Engineer: The target is large ribosomal subunit protein uL30, and the site is a lysine-rich surface of helix, loop and strand. The binder is an antibody Fv.

Target sequence: MPKKLKIKLVKSPIGYSWDQKDTVKRLGLKKLNQVVIKDDLPQIRGMIRKVKHLVEVEEIEEGGSNA

Starting binder: VH: QVQLVQSGAEVKKPGSSVKVSCKASGYTFTKGYISWVRQAPGQGLEYLGIIEPKYGAVNYNEKFKGRVTITADKSTSTAYMELSSLRSEDTAVYYCARDETDDYYYSYAMDVWGQGTMVTVSS VL: DVVMTQSPLSLPVTLGQPASISCRSSQSLLWDEDDTELYWFQQRPGQSPRRLIYKVSNRDSGVPDRFSGSGSGTDFTLKISRVEAEDVGVYYCMQDVQEPKTFGQGTKLEIK

Predicted complex (target, then binder):
């Protein structure tokens, strides 16, 4: 099973609710087209779901490259 | 004192690879990002990519994707940039620079720069 | 990619006179309502770049108050109120609103 999530911010959070902007920031996404890596955890999946329209997500193997 | 100290100058042949190091001191290495920038002689600044040392996430400039590999070693507080398949147009000074981050939401780009590493590619 | 365009590319200035450098971006550099991601760097001859101004108008520690930054959206300016000999070098604007970071072409400031 994939153990990591590669998350890319592909749409600006400007103009969306404060809660969605906050969720983007809590995922560590601070600029457009930025990629972050997070553990595949229920709370991370919940945050992704809240901002699904702003991000692209890829499941990657433990120890895999994020590029 | 926040400081970035880079490895020494290199002379390389076309087709080979070079790996430049950037050792950080004076701050918590995992609380800042390391950017890589190059400057060909007499030319402007060109961004290569950035690494987040805490989680190992890397963002590459698409122009260099496939030839550039950026890594970090948390145990030595050192970031690395490796450029493969070298050509004469890769002759440049290579810089690392720190992006300072706060704990929550903001970053402040390139507040401290390394001294630069000259890489010369010639036959 | 966000394209950053500087003018002029060459800027000869008489000692003690003001200098002004323009930087324009191909799209807005606004990230958050209070966060515009425009930076200015100085590179003196033979040296590494040094950040002068972060987020449009904030001077870094140790940067003289004769340097000031202004602008919004896509149009930004770096001003030097009275040029001194130590100001010789190349000045770059840069955006960090999106990956990849991109720089302007540079403005070479010389004393004449």
């Amino acid at each position: 099973m994939p153990k990591k999530l590669k998350i890319k911010l592909v749409k600006s959070p400007i103009g969306y609710s404060w809660d969605q902007k906050d969720t983007v920031k809590r995922l560590g996404l601070k600029k457009l087209n930025q990629v972050v890596i997070k553990d595949d955890l229920p709370q991370i999946r919940g945050m992704i779901r809240k901002v699904k329209h702003l991000v692209e997500v890829e499941e990657i193997e433990e120890g895999g490259s994020n590029a | 004192q926040v400081q970035l100290v880079q490895s020494g100058a290199e002379v390389k042949k076309p087709g080979s690879s070079v790996k430049v190091s950037c050792k950080a001191s004076g701050y918590t290495f995992t609380k800042g990002y390391i950017s890589w920038v190059r400057q060909a002689p007499g030319q402007g600044l060109e961004y290569l990519g950035i690494i987040e040392p805490k989680y190992g996430a890397v963002n590459y400039n698409e122009k260099f994707k496939g030839r550039v590999t950026i890594t970090a070693d948390k145990s030595t507080s050192t970031a690395y940039m490796e450029l493969s398949s070298l050509r004469s147009e890769d002759t440049a000074v290579y810089y690392c620079a720190r992006d300072e981050t706060d704990d929550y939401y903001y970053s402040y780009a390139m507040d401290v720069w390394g001294q630069g590493t000259m890489v010369t590619v010639s036959s | 990619d966000v394209v950053m365009t500087q003018s002029p590319l060459s800027l000869p200035v008489t000692l003690g006179q003001p200098a002004s450098i323009s930087c324009r971006s191909s799209q807005s550099l606004l990230w958050d309502e209070d966060d515009t991601e425009l930076y200015w760097f100085q590179q003196r001859p033979g040296q590494s770049p040094r950040r002068l101004i972060y987020k449009v108008s904030n001077r870094d520690s140790g940067v003289p108050d004769r340097f000031s930054g202004s602008g919004s959206g896509t149009d930004f300016t770096l001003k030097i109120s009275r040029v001194e000999a130590e100001d010789v070098g190349v000045y770059y604007c840069m955006q960090d609103v999106q990956e990849p970071k991109t720089f302007g072409q540079g403005t070479k400031l010389e004393i004449k």

Analyst: Every structure and binding outcome here comes from computation, not experiment. Numbering is sequential along each chain. Binder residues are marked heavy or light, and all others are the target's.

Engineer: Light Asp32 forms a salt bridge with target Lys25. Is isoleucine in its place an improvement or a regression?

Analyst: A predicted improvement, and it becomes the current lead. Isoleucine rests against Pro13, Lys21 and Lys25, while light Glu33 takes over the salt bridge. The binder probably gains nonpolar contact without sacrificing the charge pair.

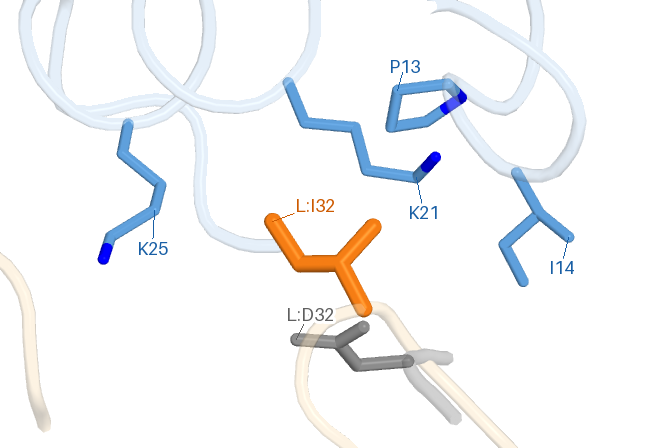
Isoleucine (orange) in place of light Asp32 (gray), with target Pro13, Ile14, Lys21 and Lys25 in blue. Only one of the repeated predictions is pictured each time, with dashes for its possible hydrogen bonds; only those that persist from model to model count as bonds in the text.

Engineer: Take histidine in place of heavy Gly56, tryptophan in place of both heavy Tyr105 and light Ile32, and leucine in place of light Trp31. The glycine grazes Ile37 and Asn66, the tyrosine meets Lys25, Leu29 and Lys30, and light Trp31 covers Leu9, Pro13 and Lys30 through Leu32. What happens to complex formation?

Analyst: It is predicted to be strongly disfavoured. Both new tryptophans find contacts, but the leucine keeps only Lys30 and Lys31 and loses a hydrogen bond to the Lys30 backbone. That may contribute, though no mutation is isolated.

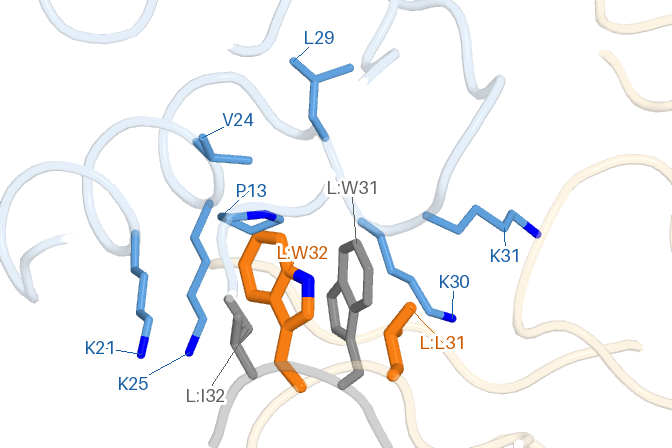
Leucine in place of light Trp31 and tryptophan in place of light Ile32, near target Pro13, Lys25, Lys30 and Lys31.

Engineer: Light Asp96 forms a salt bridge with Lys31. Does glutamine in its place make a better binder?

Analyst: No, a far worse one is predicted. Glutamine only brushes Lys31, suggesting that a neutral amide cannot stand in for the negative charge.

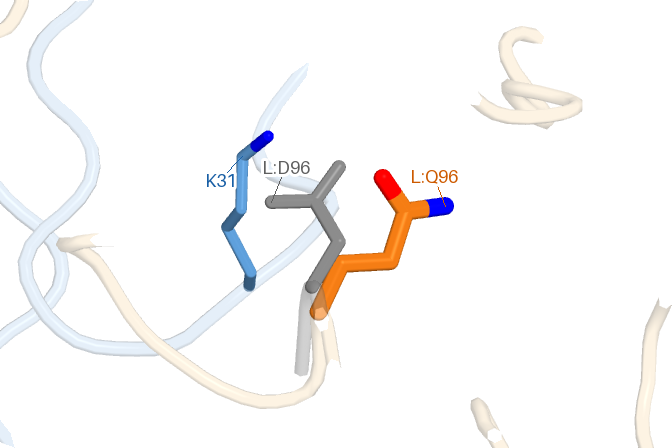
Glutamine in place of light Asp96, with target Lys31.

Engineer: Light Trp31 spans Leu9, Pro13 and the Lys30 loop. Is methionine in its place an improvement or a regression?

Analyst: A large predicted regression, with no reliable placement on the target. Methionine is hydrophobic, but the site probably needs the broad indole ring and its hydrogen bond donor.

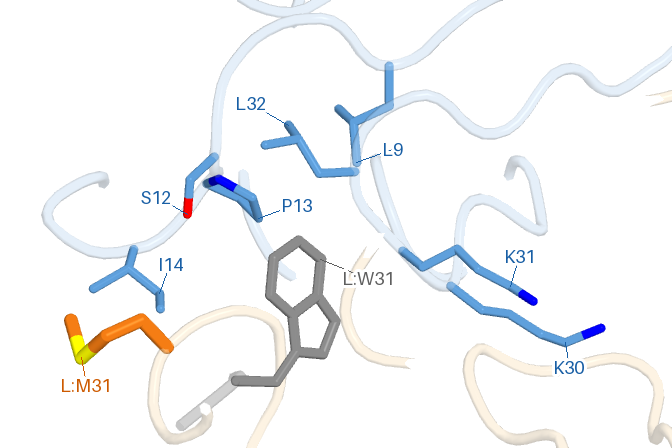
Methionine in place of light Trp31, overlaid on the earlier pose near target Leu9, Pro13, Lys30 and Lys31.

Engineer: Consider methionine in place of heavy Ala57, leucine in place of heavy Val58, aspartate in place of heavy Tyr105 and lysine in place of light Val97. The alanine touches Val36 and Ile37, and the tyrosine Lys25, Leu29 and Lys30. The valine backbones bond to Asn66 and Leu32, respectively. How does complex formation fare?

Analyst: It is predicted to be heavily disfavoured. No dependable bound arrangement emerges, so contacts cannot show which mutation is responsible.

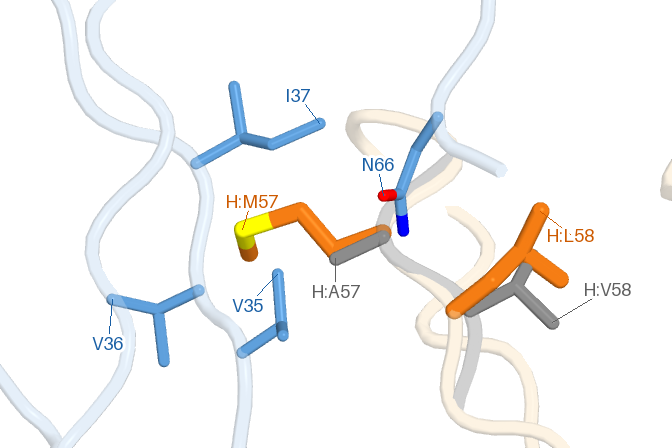
Methionine in place of heavy Ala57 and leucine in place of heavy Val58, overlaid on the earlier pose near target Val36, Ile37 and Asn66.

Engineer: Heavy Tyr55 touches Lys4 and Ile37, heavy Asn59 bonds to the Val35 backbone, and light Glu33 and light Asp96 pair with Lys25 and Lys31. Do lysine, tryptophan, glutamine and tryptophan in their respective places make a better binder?

Analyst: No, the prediction is far worse, and the binding geometry is uncertain. Removing two acids and adding a lysine plausibly suits this positive surface poorly, though added bulk could also matter.

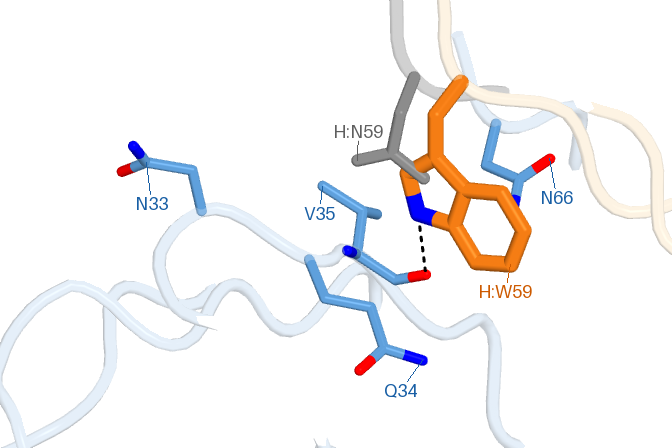
Tryptophan in place of heavy Asn59, with target Asn33, Gln34, Val35 and Asn66.

Engineer: Another candidate has tryptophan in place of heavy Tyr55, tyrosine in place of heavy Val58, and glutamate in place of both heavy Gly56 and light Asp96. The heavy positions border Lys4, Ile37 and Asn66, and the aspartate pairs with Lys31. Improvement or regression?

Analyst: A large predicted regression, without a trustworthy pose to explain it. Keeping an acid at light position 96 does not suffice in this combination.

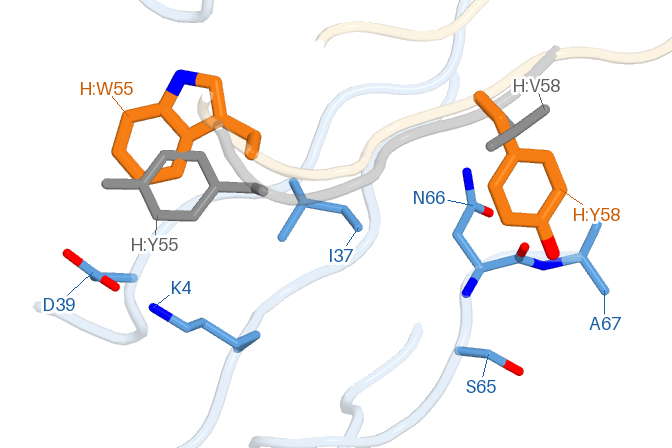
Tyrosine in place of heavy Val58 and tryptophan in place of heavy Tyr55, overlaid on the earlier pose near target Lys4, Ile37 and Asn66.

Engineer: Heavy Tyr33 hydrogen-bonds to Lys30. Heavy Gly56 grazes Ile37 and Asn66, heavy Thr101 grazes Lys30, and heavy Tyr104 grazes Lys25. Predict complex formation with glutamate, isoleucine, valine and aspartate in their respective places.

Analyst: It is predicted to be favoured, and all four join the current lead. The glutamate forms a salt bridge with Lys30 and the valine nestles against that lysine, while the other two remain marginal. Better surroundings for Lys30 are a plausible reason, but the credit belongs to the set.

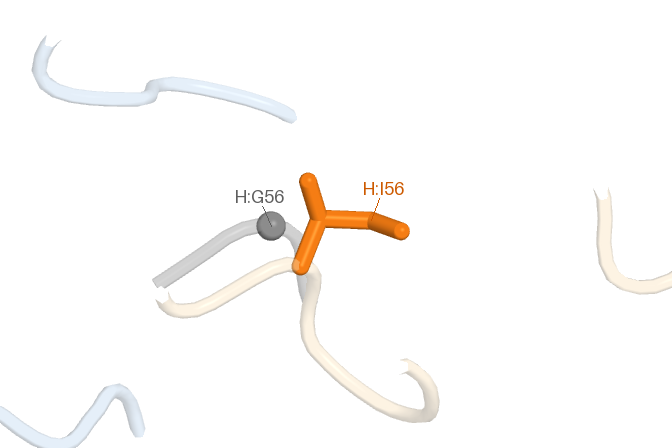
Isoleucine in place of heavy Gly56, with no target residue close enough to draw.

Engineer: Light Glu99 pairs with Lys31, touches Asn33 and shares a backbone hydrogen bond with Leu32. Does aspartate in its place make a better binder?

Analyst: No, a much worse one is expected, with no settled pose. Aspartate keeps the charge but is one carbon shorter, so reach probably matters.

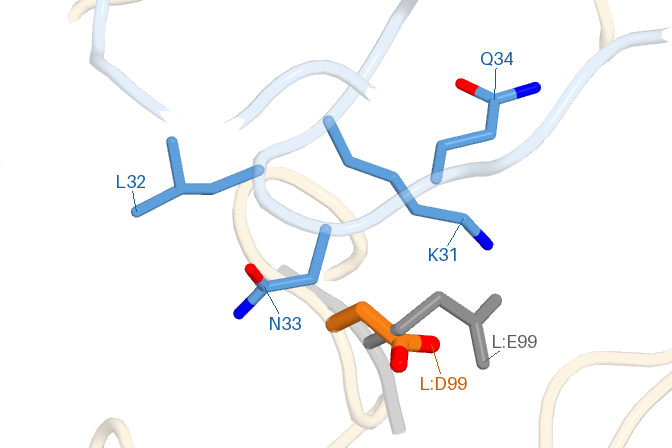
Aspartate in place of light Glu99, with target Lys31 through Gln34.

Engineer: Take threonine in place of heavy Tyr55, leucine in place of light Ile32, and tyrosine in place of both heavy Asn59 and light Val97. In that order, the originals meet Ile37 and Lys38; Pro13, Lys21 and Lys25; Gln34 and Val35; and Leu32. Improvement or regression?

Analyst: A large predicted regression. Both heavy positions nearly lose contact, the leucine misses Pro13, and light Glu33 loses its salt bridge. Those losses apparently outweigh the gains, which include packing against Leu32 and a salt bridge from heavy Asp99 to Lys31.

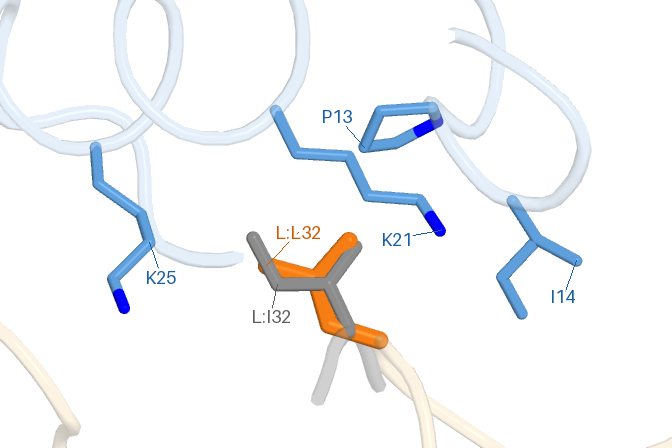
Leucine in place of light Ile32, with target Pro13, Ile14, Lys21 and Lys25.

Engineer: Heavy Ala57 sits against Val36 and Ile37. What does tyrosine in its place do to complex formation?

Analyst: It is predicted to be strongly disfavoured. The ring reaches Lys6, Val35, Ile37, Ser65 and Asn66, but leaves Val36, and heavy Asn59 loses its packing against Val35. Bulk seems to disturb a close fit along the strand, despite touching more residues.

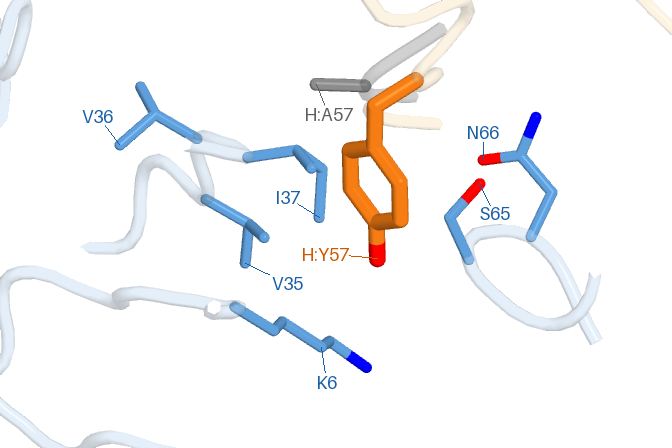
Tyrosine in place of heavy Ala57, near target Lys6, Val35, Val36 and Ile37.

Engineer: Does glutamate in place of heavy Ala57, at the same Val36 and Ile37 contact, make a better binder?

Analyst: No, a far worse one is predicted, with no convincing docked arrangement. This nonpolar spot probably tolerates a longer, charged side chain poorly.

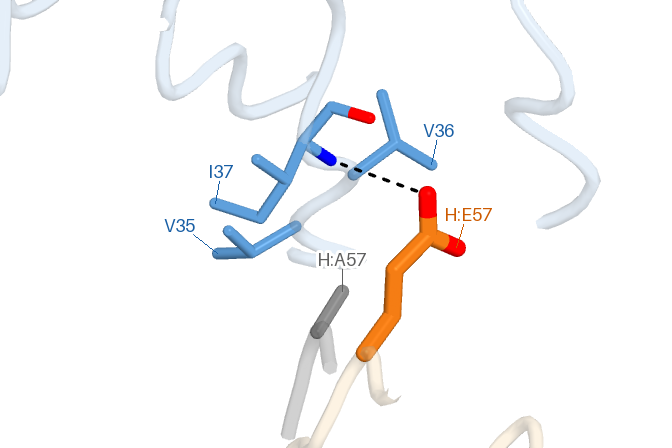
Glutamate in place of heavy Ala57, with target Val35, Val36 and Ile37.

Engineer: Heavy Tyr105 now lies against Lys25 and Arg26. Is phenylalanine in its place an improvement or a regression?

Analyst: Neither; it is predicted to perform on par, so tyrosine stays. Phenylalanine keeps Lys25, suggesting that the hydroxyl and the Arg26 contact add little.

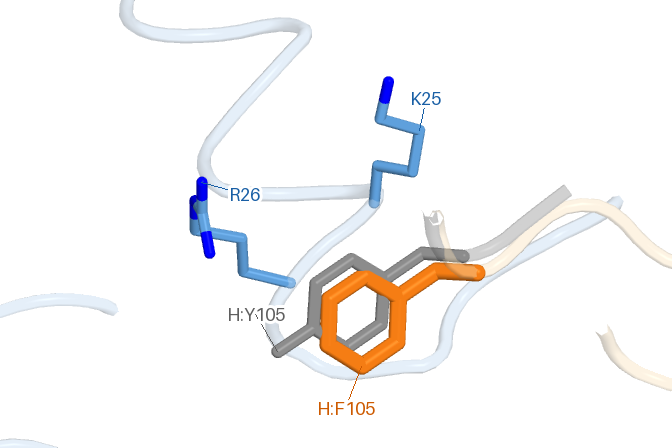
Phenylalanine in place of heavy Tyr105, with target Lys25 and Arg26.

Engineer: Light Lys101 sits near target Lys31, which is also positive. Predict complex formation with aspartate in place of light Lys101.

Analyst: It is predicted to be favoured, making this the current lead. Aspartate forms a salt bridge with Lys31, likely turning repulsion into attraction. Lys30 also gains a salt bridge from heavy Asp99 and a hydrogen bond from heavy Ser107.

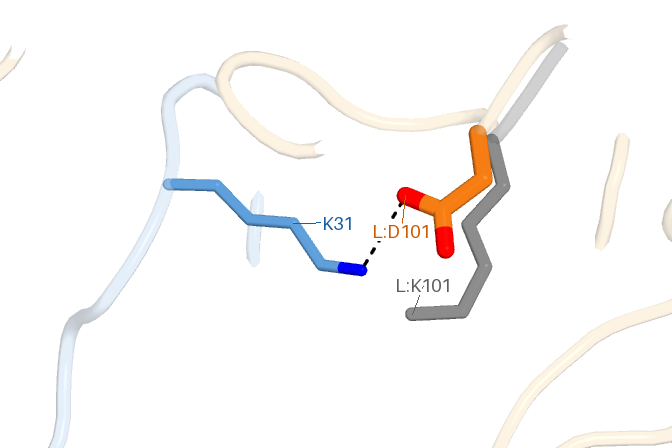
Aspartate in place of light Lys101, with target Lys31.

Engineer: Light Glu33 pairs with Lys25. Does tryptophan in its place make a better binder?

Analyst: No, predicted binding is about the same, and glutamate stays. The ring contacts Trp18, Lys21, Asp22 and Lys25, perhaps offsetting the lost salt bridge and light Ile32's lost contact with Lys25.

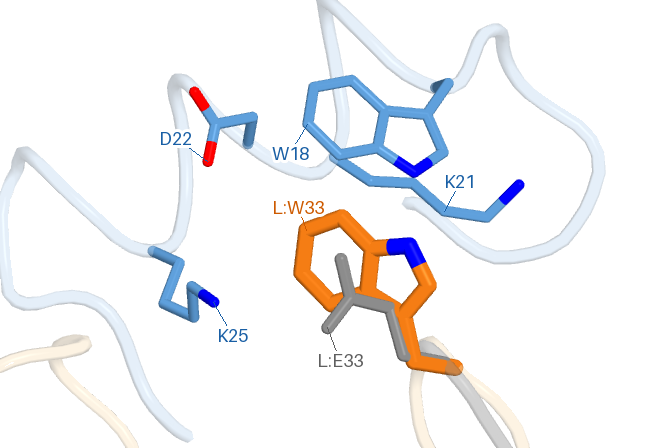
Tryptophan in place of light Glu33, with target Trp18, Lys21, Asp22 and Lys25.

Engineer: Heavy Val58 bonds to Asn66, heavy Tyr105 meets Lys25 and Arg26, light Ile32 meets Pro13, Lys21 and Lys25, and light Gln98 touches Leu32. With threonine, glycine, aspartate and serine in their respective places, is this an improvement or a regression?

Analyst: A large predicted regression. Threonine has no stable contact and glycine only skims the target, while aspartate pairs with Lys25 and serine bonds to Asn33. Lost packing around Lys25 may be the cost, though the mutations are not separated.

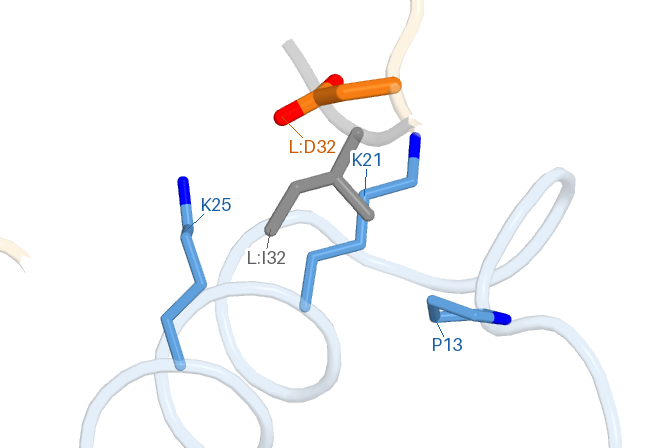
Aspartate in place of light Ile32, with target Pro13, Lys21 and Lys25.

Engineer: Heavy Val58 bonds to Asn66, heavy Asp104 grazes Lys25, heavy Tyr106 lies against and hydrogen-bonds to Lys25, and light Asp101 pairs with Lys31. How does complex formation fare with threonine, serine, glutamate and glutamate in their respective places?

Analyst: It is predicted to be disfavoured. Threonine adds a hydrogen bond to Asn66, serine stays peripheral, and the glutamates pair with Lys25 and Lys31. However, the tyrosine's packing disappears, as does light Glu99's salt bridge to Lys31. Either loss could contribute.

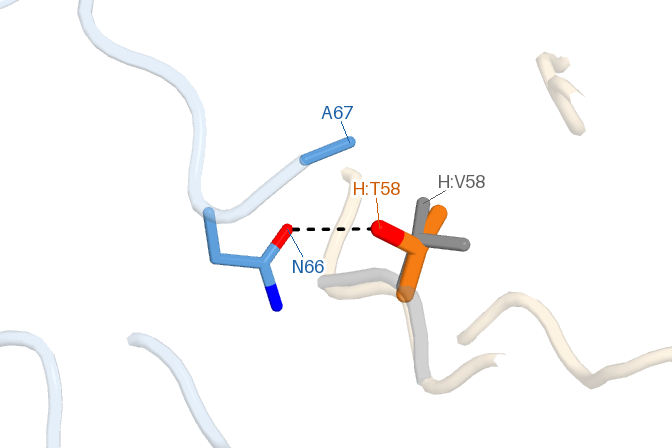
Threonine in place of heavy Val58, with target Asn66 and Ala67.

Engineer: Light Gln98 leans on Leu32. Does serine in its place, alone, make a better binder?

Analyst: No, it is predicted to be about the same, so glutamine stays. A hydrogen bond to Asn33 replaces the Leu32 contact, apparently an even trade.

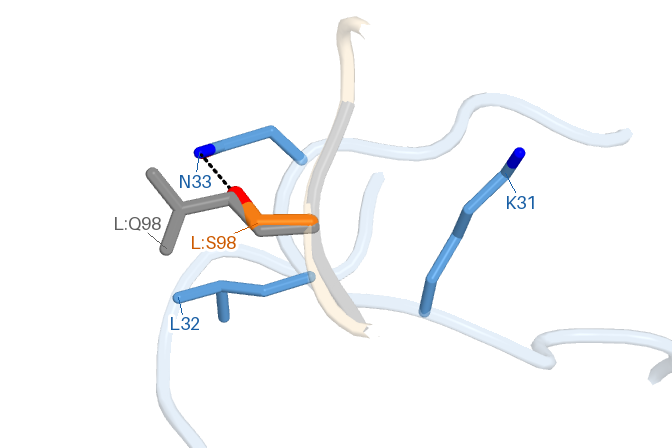
Serine in place of light Gln98, with target Lys31, Leu32 and Asn33.

Engineer: Which candidate is best overall?

Analyst: The one carrying heavy Glu33, Ile56, Val101 and Asp104, with light Ile32 and Asp101. It is predicted to bind far better than the start, with a confidently modelled interface.

Its sequence: VH: QVQLVQSGAEVKKPGSSVKVSCKASGYTFTKGEISWVRQAPGQGLEYLGIIEPKYIAVNYNEKFKGRVTITADKSTSTAYMELSSLRSEDTAVYYCARDEVDDDYYSYAMDVWGQGTMVTVSS VL: DVVMTQSPLSLPVTLGQPASISCRSSQSLLWIEDDTELYWFQQRPGQSPRRLIYKVSNRDSGVPDRFSGSGSGTDFTLKISRVEAEDVGVYYCMQDVQEPDTFGQGTKLEIK

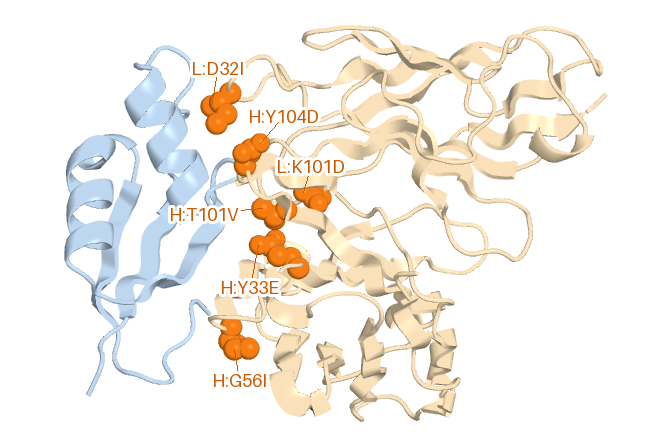
The whole final complex, with the target pale blue, the binder pale orange and side chains that differ from the start as orange spheres.

Engineer: What does this target want from a binder?

Analyst: The predictions favour well-placed acids around its lysines: light Asp96, Glu99 and Asp101 at target Lys31, and heavy Glu33 and Asp99 at target Lys30. They also favour a broad aromatic at light Trp31, nonpolar packing at light Ile32, and a small side chain at heavy Ala57. Heavy Tyr55, Tyr105 and Tyr106 add ring contacts, while heavy Val58, heavy Asn59 and light Val97 make hydrogen bonds involving backbone atoms, though their individual worth is less certain.

Heavy position 105 accepts phenylalanine, light 33 tryptophan and light 98 serine, without predicted gain. The predictions argue against a positive charge beside target Lys31, neutralising light Asp96, shortening light Glu99, shrinking light Trp31 or enlarging heavy Ala57.